# Nanobody mutants against a Salmonella Sel1 repeat protein

A leucine lies in one of the target's helices, between an arginine and a tyrosine and just ahead of an acidic loop. The target is a Sel1 repeat-containing family protein from Salmonella enterica I, possibly a single domain of it, and the binder is a 126-residue nanobody.

Target sequence: MNHSITSHPCDNVSLAQLTELAQSGNSEAQYILGRLYNDERIDGSEEDKLSFYWLQQAAEQGHCEAQYWLGLRYKDTPTGHER

Starting nanobody: QVQLVESGGGLVQAGGSLRLSCAVSGRTDSIRAVGWFRQAPGKEREFVATIHRSPGVSLYADSVKGRFTISRDTAKNMVFLQMNSLKIEDTALYYCAVKLRGGRLDVESESEYNYWGQGTQVTVSS

Here is the predicted structure of the unmutated complex.
Amino acid sequence: MNHSITSHPCDNVSLAQLTELAQSGNSEAQYILGRLYNDERIDGSEEDKLSFYWLQQAAEQGHCEAQYWLGLRYKDTPTGHER
Amino acid sequence: QVQLVESGGGLVQAGGSLRLSCAVSGRTDSIRAVGWFRQAPGKEREFVATIHRSPGVSLYADSVKGRFTISRDTAKNMVFLQMNSLKIEDTALYYCAVKLRGGRLDVESESEYNYWGQGTQVTVSS
Repeated sequence: MNHSITSHPCDNVSLAQLTELAQSGNSEAQYILGRLYNDERIDGSEEDKLSFYWLQQAAEQGHCEAQYWLGLRYKDTPTGHER
Repeated sequence: QVQLVESGGGLVQAGGSLRLSCAVSGRTDSIRAVGWFRQAPGKEREFVATIHRSPGVSLYADSVKGRFTISRDTAKNMVFLQMNSLKIEDTALYYCAVKLRGGRLDVESESEYNYWGQGTQVTVSS
């Protein structure tokens, strides 16, 4: 699945604007922000928690790529069907 | 163990364009983002733009949105900053910088960047 930034409504934004879009419910912004935190995360860190949170928000709105990335997080922790 | 070499700076009239290049070499497997910062005379160094490795998104300071575009050529380990509609206030020494894996997602903070180039001067005249 390709994630071209030139075709996203989140193109040419600041990190603050991306965060505001995510907070307002934009699922693509939530996915992108969650992926950015996922790249920086260390187990147990704030970035780890924020990655999970934002990916979960996007996934709950049906964002397919967020669902995939969130699924990778659940592979080693079979805690049931939390979303 | 990352080396950065900027090029492409120069003198340009207001309204004009320049393209800066950053050649990245050394151990590149841990690079998570490449950014551009600038420092005008008498001012603190400020964030301009960054391009993240994965996901491959670009983020910009408010002062340059819509005018500057950061891009990369991963095969050549090159990062570019295309600067259009240049203004006198864009005059500065422009630095390329590399953020390694780890740290915090505060890509606008220079303290998150581990390796820096020497800078290339951009001078915008009226």

All structures and binding changes here are computational predictions, not experimental observations. Numbering runs sequentially along each chain, without an antibody scheme. Each mutant is built on and compared with the reference, meaning the best design so far. The first reference is the starting nanobody, which has no reliable pose on the target.

## 1. Val57His

Think of Val57His as a large upgrade to predicted binding. A defined complex appears, with His57 in CDR2 hydrogen bonding to the backbone of target Cys10 and resting against Cys10 and Ile32. Histidine offers both a flat ring and polar nitrogens, so it plausibly anchors the loop in a way valine cannot. This mutant becomes the reference.

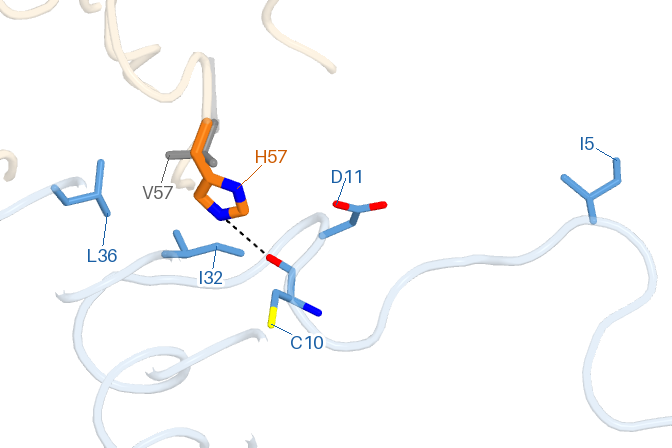
Val57His near target Cys10, Ile32 and Leu36, with the old side chain gray, the new one orange and target residues blue. The close-ups each come from a single predicted structure, whose polar contacts are dashed; the text goes by what most predictions agree on, which may be fewer bonds.

## 2. Ser58Met

The Ser58Met mutant is predicted to bind the target far worse than the reference. Serine and methionine alike only graze target Val13 from this CDR2 position. Elsewhere, binder Arg101 loses its salt bridge to target Glu40, but the local contacts do not explain why. Ser58 stays.

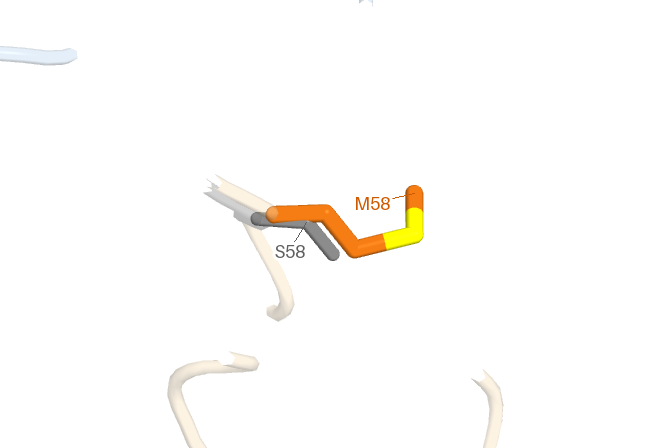
Ser58Met, with no target residue close enough to be drawn.

## 3. Arg101Leu/Gly102Leu

Evaluated together, Arg101Leu/Gly102Leu badly hurts predicted binding. In the reference, these CDR3 residues meet the acidic loop: Arg101 forms a salt bridge with target Glu40, and the Gly102 backbone hydrogen bonds to target Asp39. With leucines, the nanobody cannot be placed reliably. Greasy side chains seem a poor match for carboxylates, though the two effects cannot be separated. The pair is dropped.

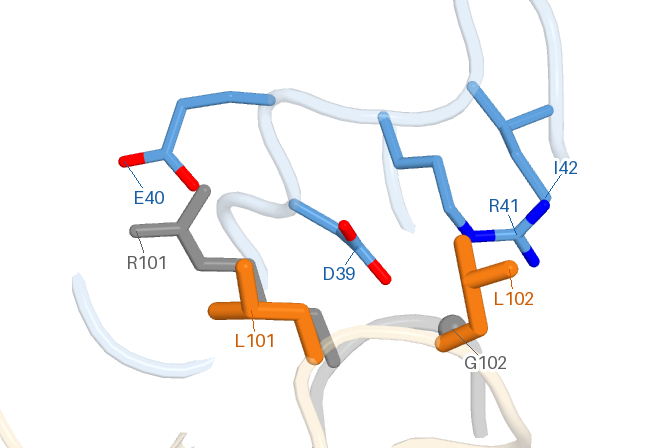
Arg101Leu/Gly102Leu laid onto the reference pose, near target Asp39, Glu40 and Arg41.

## 4. Gly102Asp

When Gly102Asp is introduced, the complex is predicted to be much weaker. No dependable pose remains to show the backbone bond to target Asp39. Aspartate brings negative charge to an acidic patch, but simply adding a side chain may also crowd or stiffen the loop. Glycine is kept.

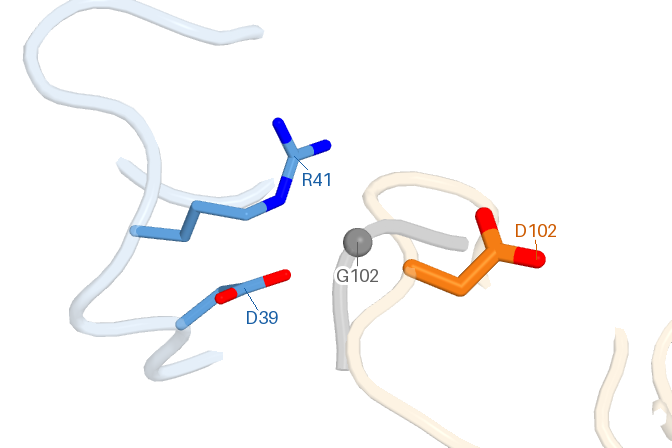
Gly102Asp laid onto the reference pose, beside target Asp39 and Arg41.

## 5. Gly102Glu

Gly102Glu amounts to a large downgrade in predicted binding. The pose again becomes uncertain, so a longer reach does not rescue the acid. Since leucine, aspartate and glutamate all appear in much poorer mutants, the simplest inference is that approaching target Asp39 takes glycine's small size or backbone freedom. The reference stands.

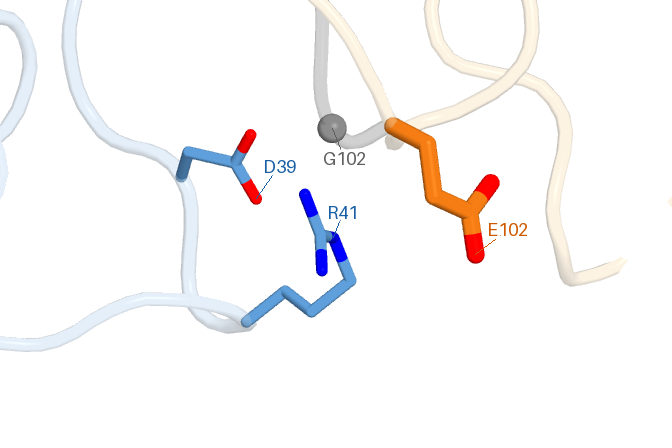
Gly102Glu laid onto the reference pose, next to target Asp39 and Arg41.

## 6. His52Phe

The His52Phe mutant is a better predicted binder than the reference. Both rings lie against target Leu36, so this CDR2 position keeps its partner. Phenylalanine probably covers the leucine more favorably, offering a broad nonpolar face without burying polar nitrogens. The new reference carries Phe52 and His57.

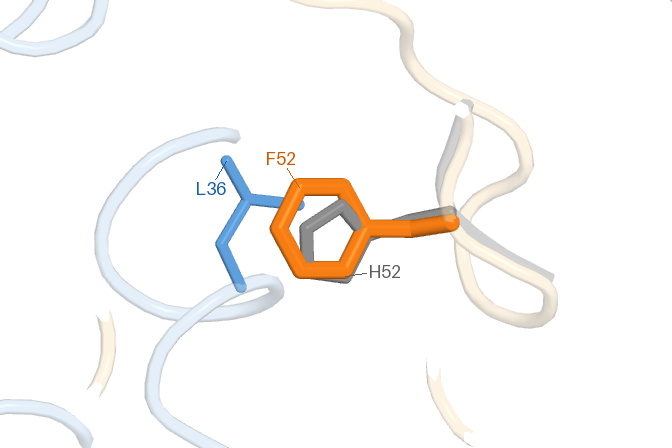
His52Phe beside target Leu36.

## 7. Ser54Arg/His57Ile

On evaluation, Ser54Arg/His57Ile sharply reduces predicted binding. In the reference, Ser54 hydrogen bonds to target Arg35, while His57 bonds to the Cys10 backbone and touches Cys10, Ile32 and Leu36. The mutant has no trustworthy pose. Arginine could crowd or repel Arg35, and isoleucine, like the original valine, cannot make a side-chain hydrogen bond. Either might be responsible, and neither is kept.

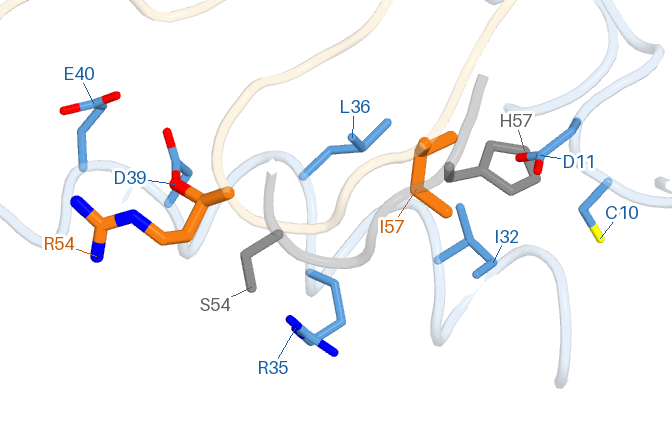
Ser54Arg/His57Ile near target Cys10, Ile32, Arg35 and Leu36.

## 8. Leu105Val

With Leu105Val, the modelled complex is far weaker. Leu105 in CDR3 nestles among target Leu15, Leu36 and Tyr37. Valine retains Leu36, Tyr37 and the backbone bond to Glu47, and adds side-chain contact with Glu47, but no longer reaches Leu15. Leucine's length and shape appear to matter, and a new salt bridge from binder Arg101 to target Asp39 does not compensate. Leu105 stays.

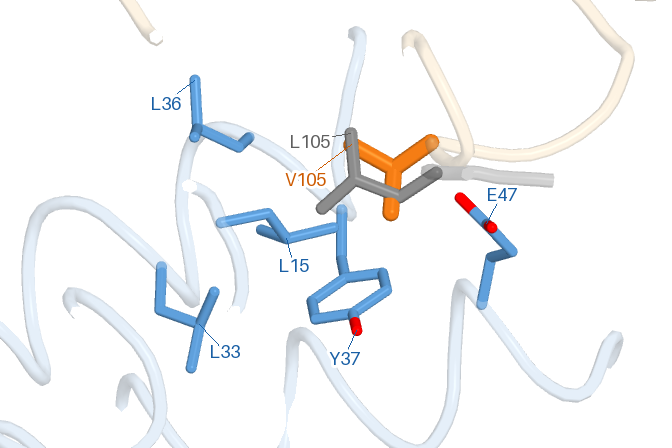
Leu105Val among target Leu15, Leu36, Tyr37 and Glu47.

## 9. Arg101Tyr

Think of Arg101Tyr as a major downgrade to predicted binding. Tyrosine still leans on target Asp39 but cannot form arginine's salt bridge with Glu40. Binder Arg32 trades target Glu47 for Glu40, which binder Lys99 also engages, while the backbone bonds from Gly102 to Asp39 and Leu105 to Glu47 disappear. A positive charge at position 101 may help keep CDR3 aligned, so arginine is retained.

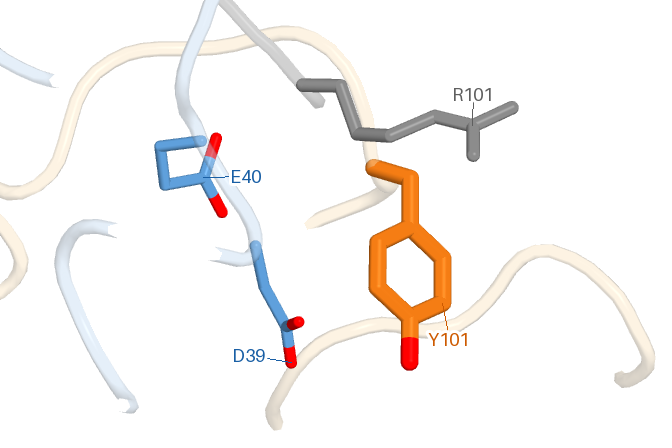
Arg101Tyr beside target Asp39 and Glu40.

## 10. Phe52Gly/Ser54Phe

Against this target, Phe52Gly/Ser54Phe is expected to be a far poorer binder than the reference. The model no longer settles on a pose. Glycine removes the ring that covers target Leu36, and phenylalanine replaces the hydroxyl that bonds to target Arg35 with nonpolar bulk. Both are plausible liabilities, and the pair is discarded.

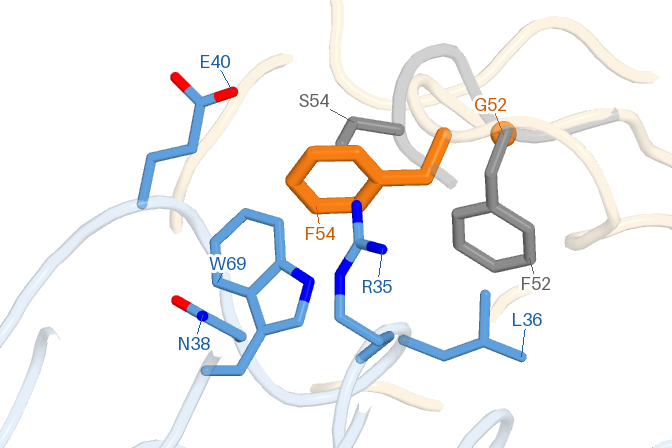
Phe52Gly/Ser54Phe laid onto the reference pose, near target Arg35, Leu36 and Glu40.

## 11. Gly102Val/Leu105Asp

Assessed as a pair, Gly102Val/Leu105Asp greatly harms predicted binding. The nanobody adopts a different pose. Val102 now touches target Tyr31 and Arg35 instead of bonding to Asp39. Asp105 leaves the Leu15, Leu36 and Tyr37 patch, hydrogen bonds to target Tyr31 and Trp69, and forms a salt bridge with Arg35. These new contacts apparently cannot replace the original fit, and the reference is unchanged.

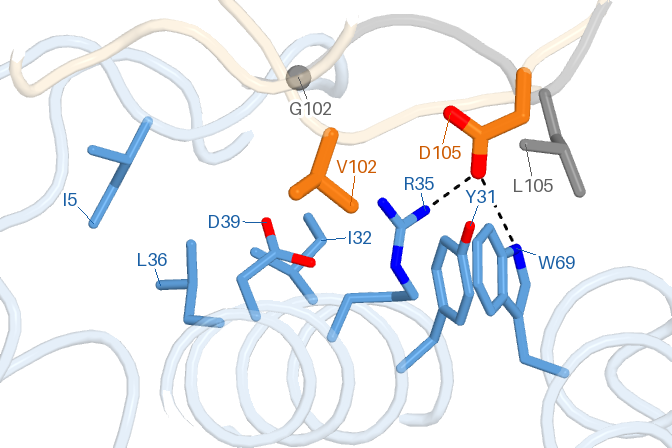
Gly102Val/Leu105Asp with the old binder laid onto the new pose, near target Tyr31, Arg35 and Trp69.

## 12. Ser58Asp

Introducing Ser58Asp makes the predicted complex much weaker. Aspartate brushes target Val13 just as serine does, so the contacts offer no explanation. With methionine also unfavorable, serine may be supporting the shape of CDR2, though that is only a guess. Ser58 remains.

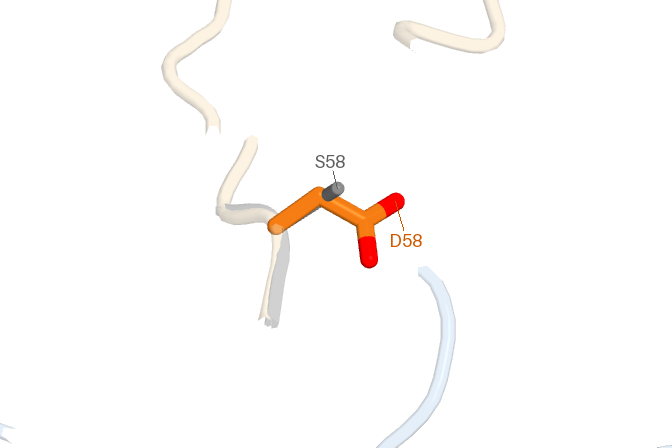
Ser58Asp, with no target residue near enough to show.

## 13. Ser54Gly

Ser54Gly counts as a steep downgrade to predicted binding. The hydrogen bond to target Arg35 fades to a glancing contact, and binder Arg101 comes close to the like charge of target Arg41. This single change suggests that the serine hydroxyl is useful in itself, consistent with the results for arginine and phenylalanine here. Serine is kept.

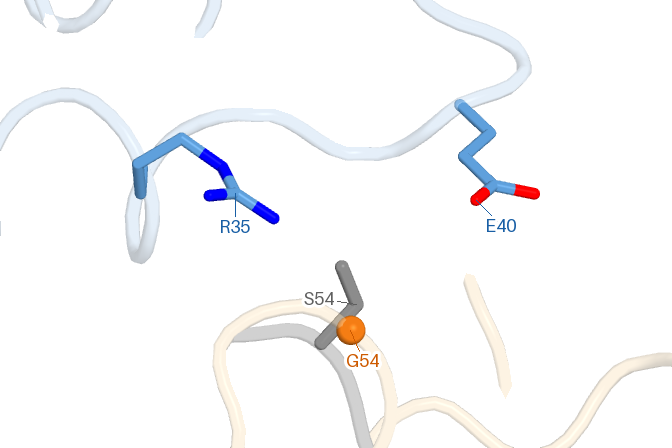
Ser54Gly near target Arg35 and Glu40.

## 14. Arg32Lys/Gly56Glu

The Arg32Lys/Gly56Glu mutant is predicted to bind better than the reference. Lys32 in CDR1 keeps the hydrogen bond to the target's Leu36 backbone and the salt bridge with Asp39, but gives up arginine's packing against Asp39 and its bridge to Glu47. Position 56 in CDR2 makes no lasting target contact before or after.

Binder Lys65 also leaves target Asn12, and Leu105 loses its backbone bond to Glu47. The contacts therefore do not explain the gain, and neither change can be credited alone. Both join Phe52 and His57 in the new reference.

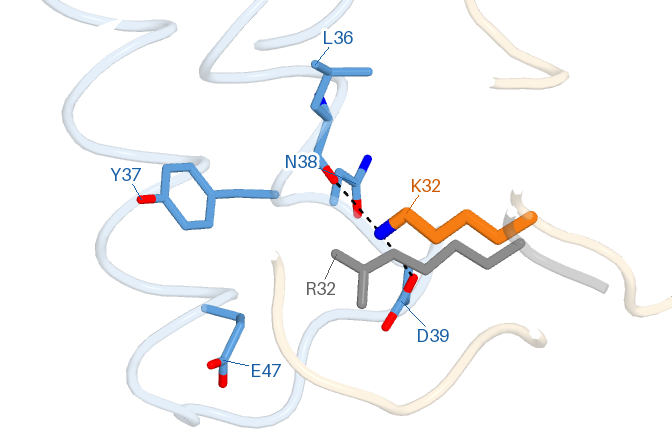
Arg32Lys near target Leu36, Asp39 and Glu47.

## 15. Phe52Ile/Leu105Val

When evaluated, Phe52Ile/Leu105Val strongly impairs predicted binding. Ile52 hardly reaches target Leu36, while Val105 again loses Leu15, touching Leu36, Tyr37 and Glu40. Binder Pro55 moves from target Leu36 to Tyr31, and His57 loses its bond to Cys10. New backbone bonds, from Ser54 to Arg35 in place of its side-chain bond and from Gly103 to Glu40, do not make up the difference. Leu105Val is already costly alone, so isoleucine's share is unclear. Neither is kept.

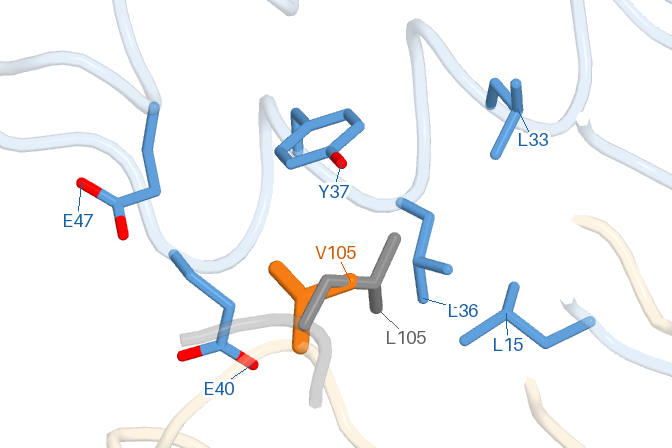
Leu105Val among target Leu15, Leu36, Tyr37 and Glu40.

## 16. Leu59Lys/Leu105Ile

Once Leu59Lys/Leu105Ile is introduced, the computed complex is far weaker. No reliable pose survives. Both original leucines touch target Leu15, and Leu59 in CDR2 also covers Val13. Lysine would put a charge on this nonpolar surface, while isoleucine branches near the backbone, as valine does, and may fit poorly. Their effects cannot be separated, and both leucines stay.

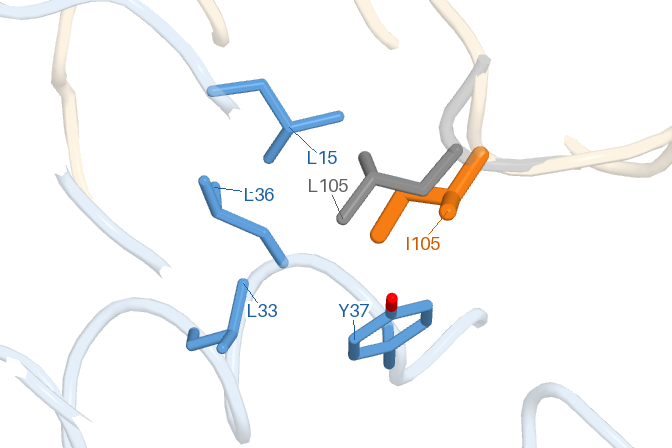
Leu105Ile laid onto the reference pose, near target Leu15, Leu36 and Tyr37.

## 17. Leu59Ser

Consider Leu59Ser a large downgrade to predicted binding. Where leucine sits snugly against target Val13 and Leu15, serine only skims Asn12 through Leu15. Binder Phe52 picks up Leu15, His57 leaves Cys10 for the Val13 backbone and Leu36, and framework Tyr60 loses its backbone pairing with Val13. Leucine's nonpolar bulk probably holds this stretch in register, and it is retained.

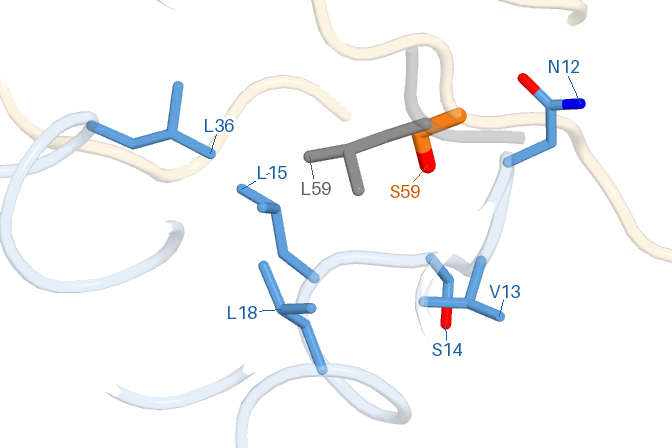
Leu59Ser near target Asn12, Val13, Ser14 and Leu15.

## 18. Pro55Ala/Leu59Ile

The Pro55Ala/Leu59Ile mutant is a much worse predicted binder than the reference. Alanine only grazes target Arg35 and Leu36, which the proline ring covers, and Ile59 touches Ser14 and Leu15 instead of Val13 and Leu15. Binder Lys65 regains target Asn12, but the links from Lys32 to Asp39, Ser54 to Arg35 and His57 to Cys10 are lost. Either change could have shifted CDR2, and neither is carried forward.

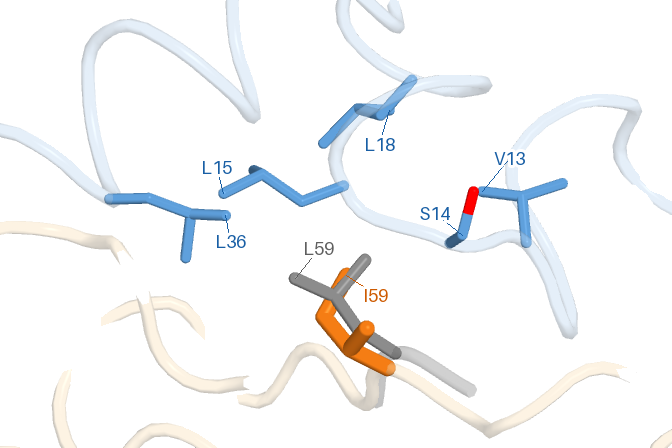
Leu59Ile near target Val13, Ser14 and Leu15.

## The final design

The best design overall is mutant 14, carrying Arg32Lys/His52Phe/Gly56Glu/Val57His. It is predicted to bind far better than the starting nanobody, and its interface is modelled with confidence.

Final sequence: QVQLVESGGGLVQAGGSLRLSCAVSGRTDSIKAVGWFRQAPGKEREFVATIFRSPEHSLYADSVKGRFTISRDTAKNMVFLQMNSLKIEDTALYYCAVKLRGGRLDVESESEYNYWGQGTQVTVSS

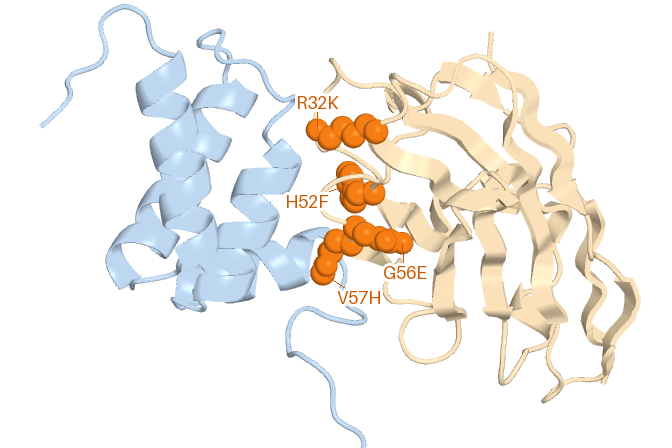
The whole final complex, with the target pale blue, the binder pale orange and the side chains that differ from the start as orange spheres.

## What this target wants

The predictions favor close nonpolar coverage of target Leu36 and the neighboring Val13, Leu15 and Tyr37. That means an aromatic ring at binder position 52, with phenylalanine preferred to histidine, and leucines at 59 and 105. Pro55 adds cover over Arg35 and Leu36, though it is never changed alone.

Around this patch, they favor specific polar partners: His57 for the target's Cys10 backbone, a small hydroxyl at 54 for Arg35, and Gly102 for a backbone bond to Asp39. Positive side chains meet the acidic edge, with Lys32 at target Asp39, Arg101 at Glu40 and Arg104 at Glu47. Framework Tyr60 pairs with the target's Val13 backbone and Lys65 bonds to Gln17, but these two and Arg104 are untested.

The predictions argue against shortening or rebranching the leucines, making them polar, removing the charge at 101, or adding a side chain at 102. They also favor leaving Ser58 alone, although it scarcely meets the target. New salt bridges and hydrogen bonds appear in several mutants with poorer predicted binding, so preserving the overall fit seems to matter more than adding contacts.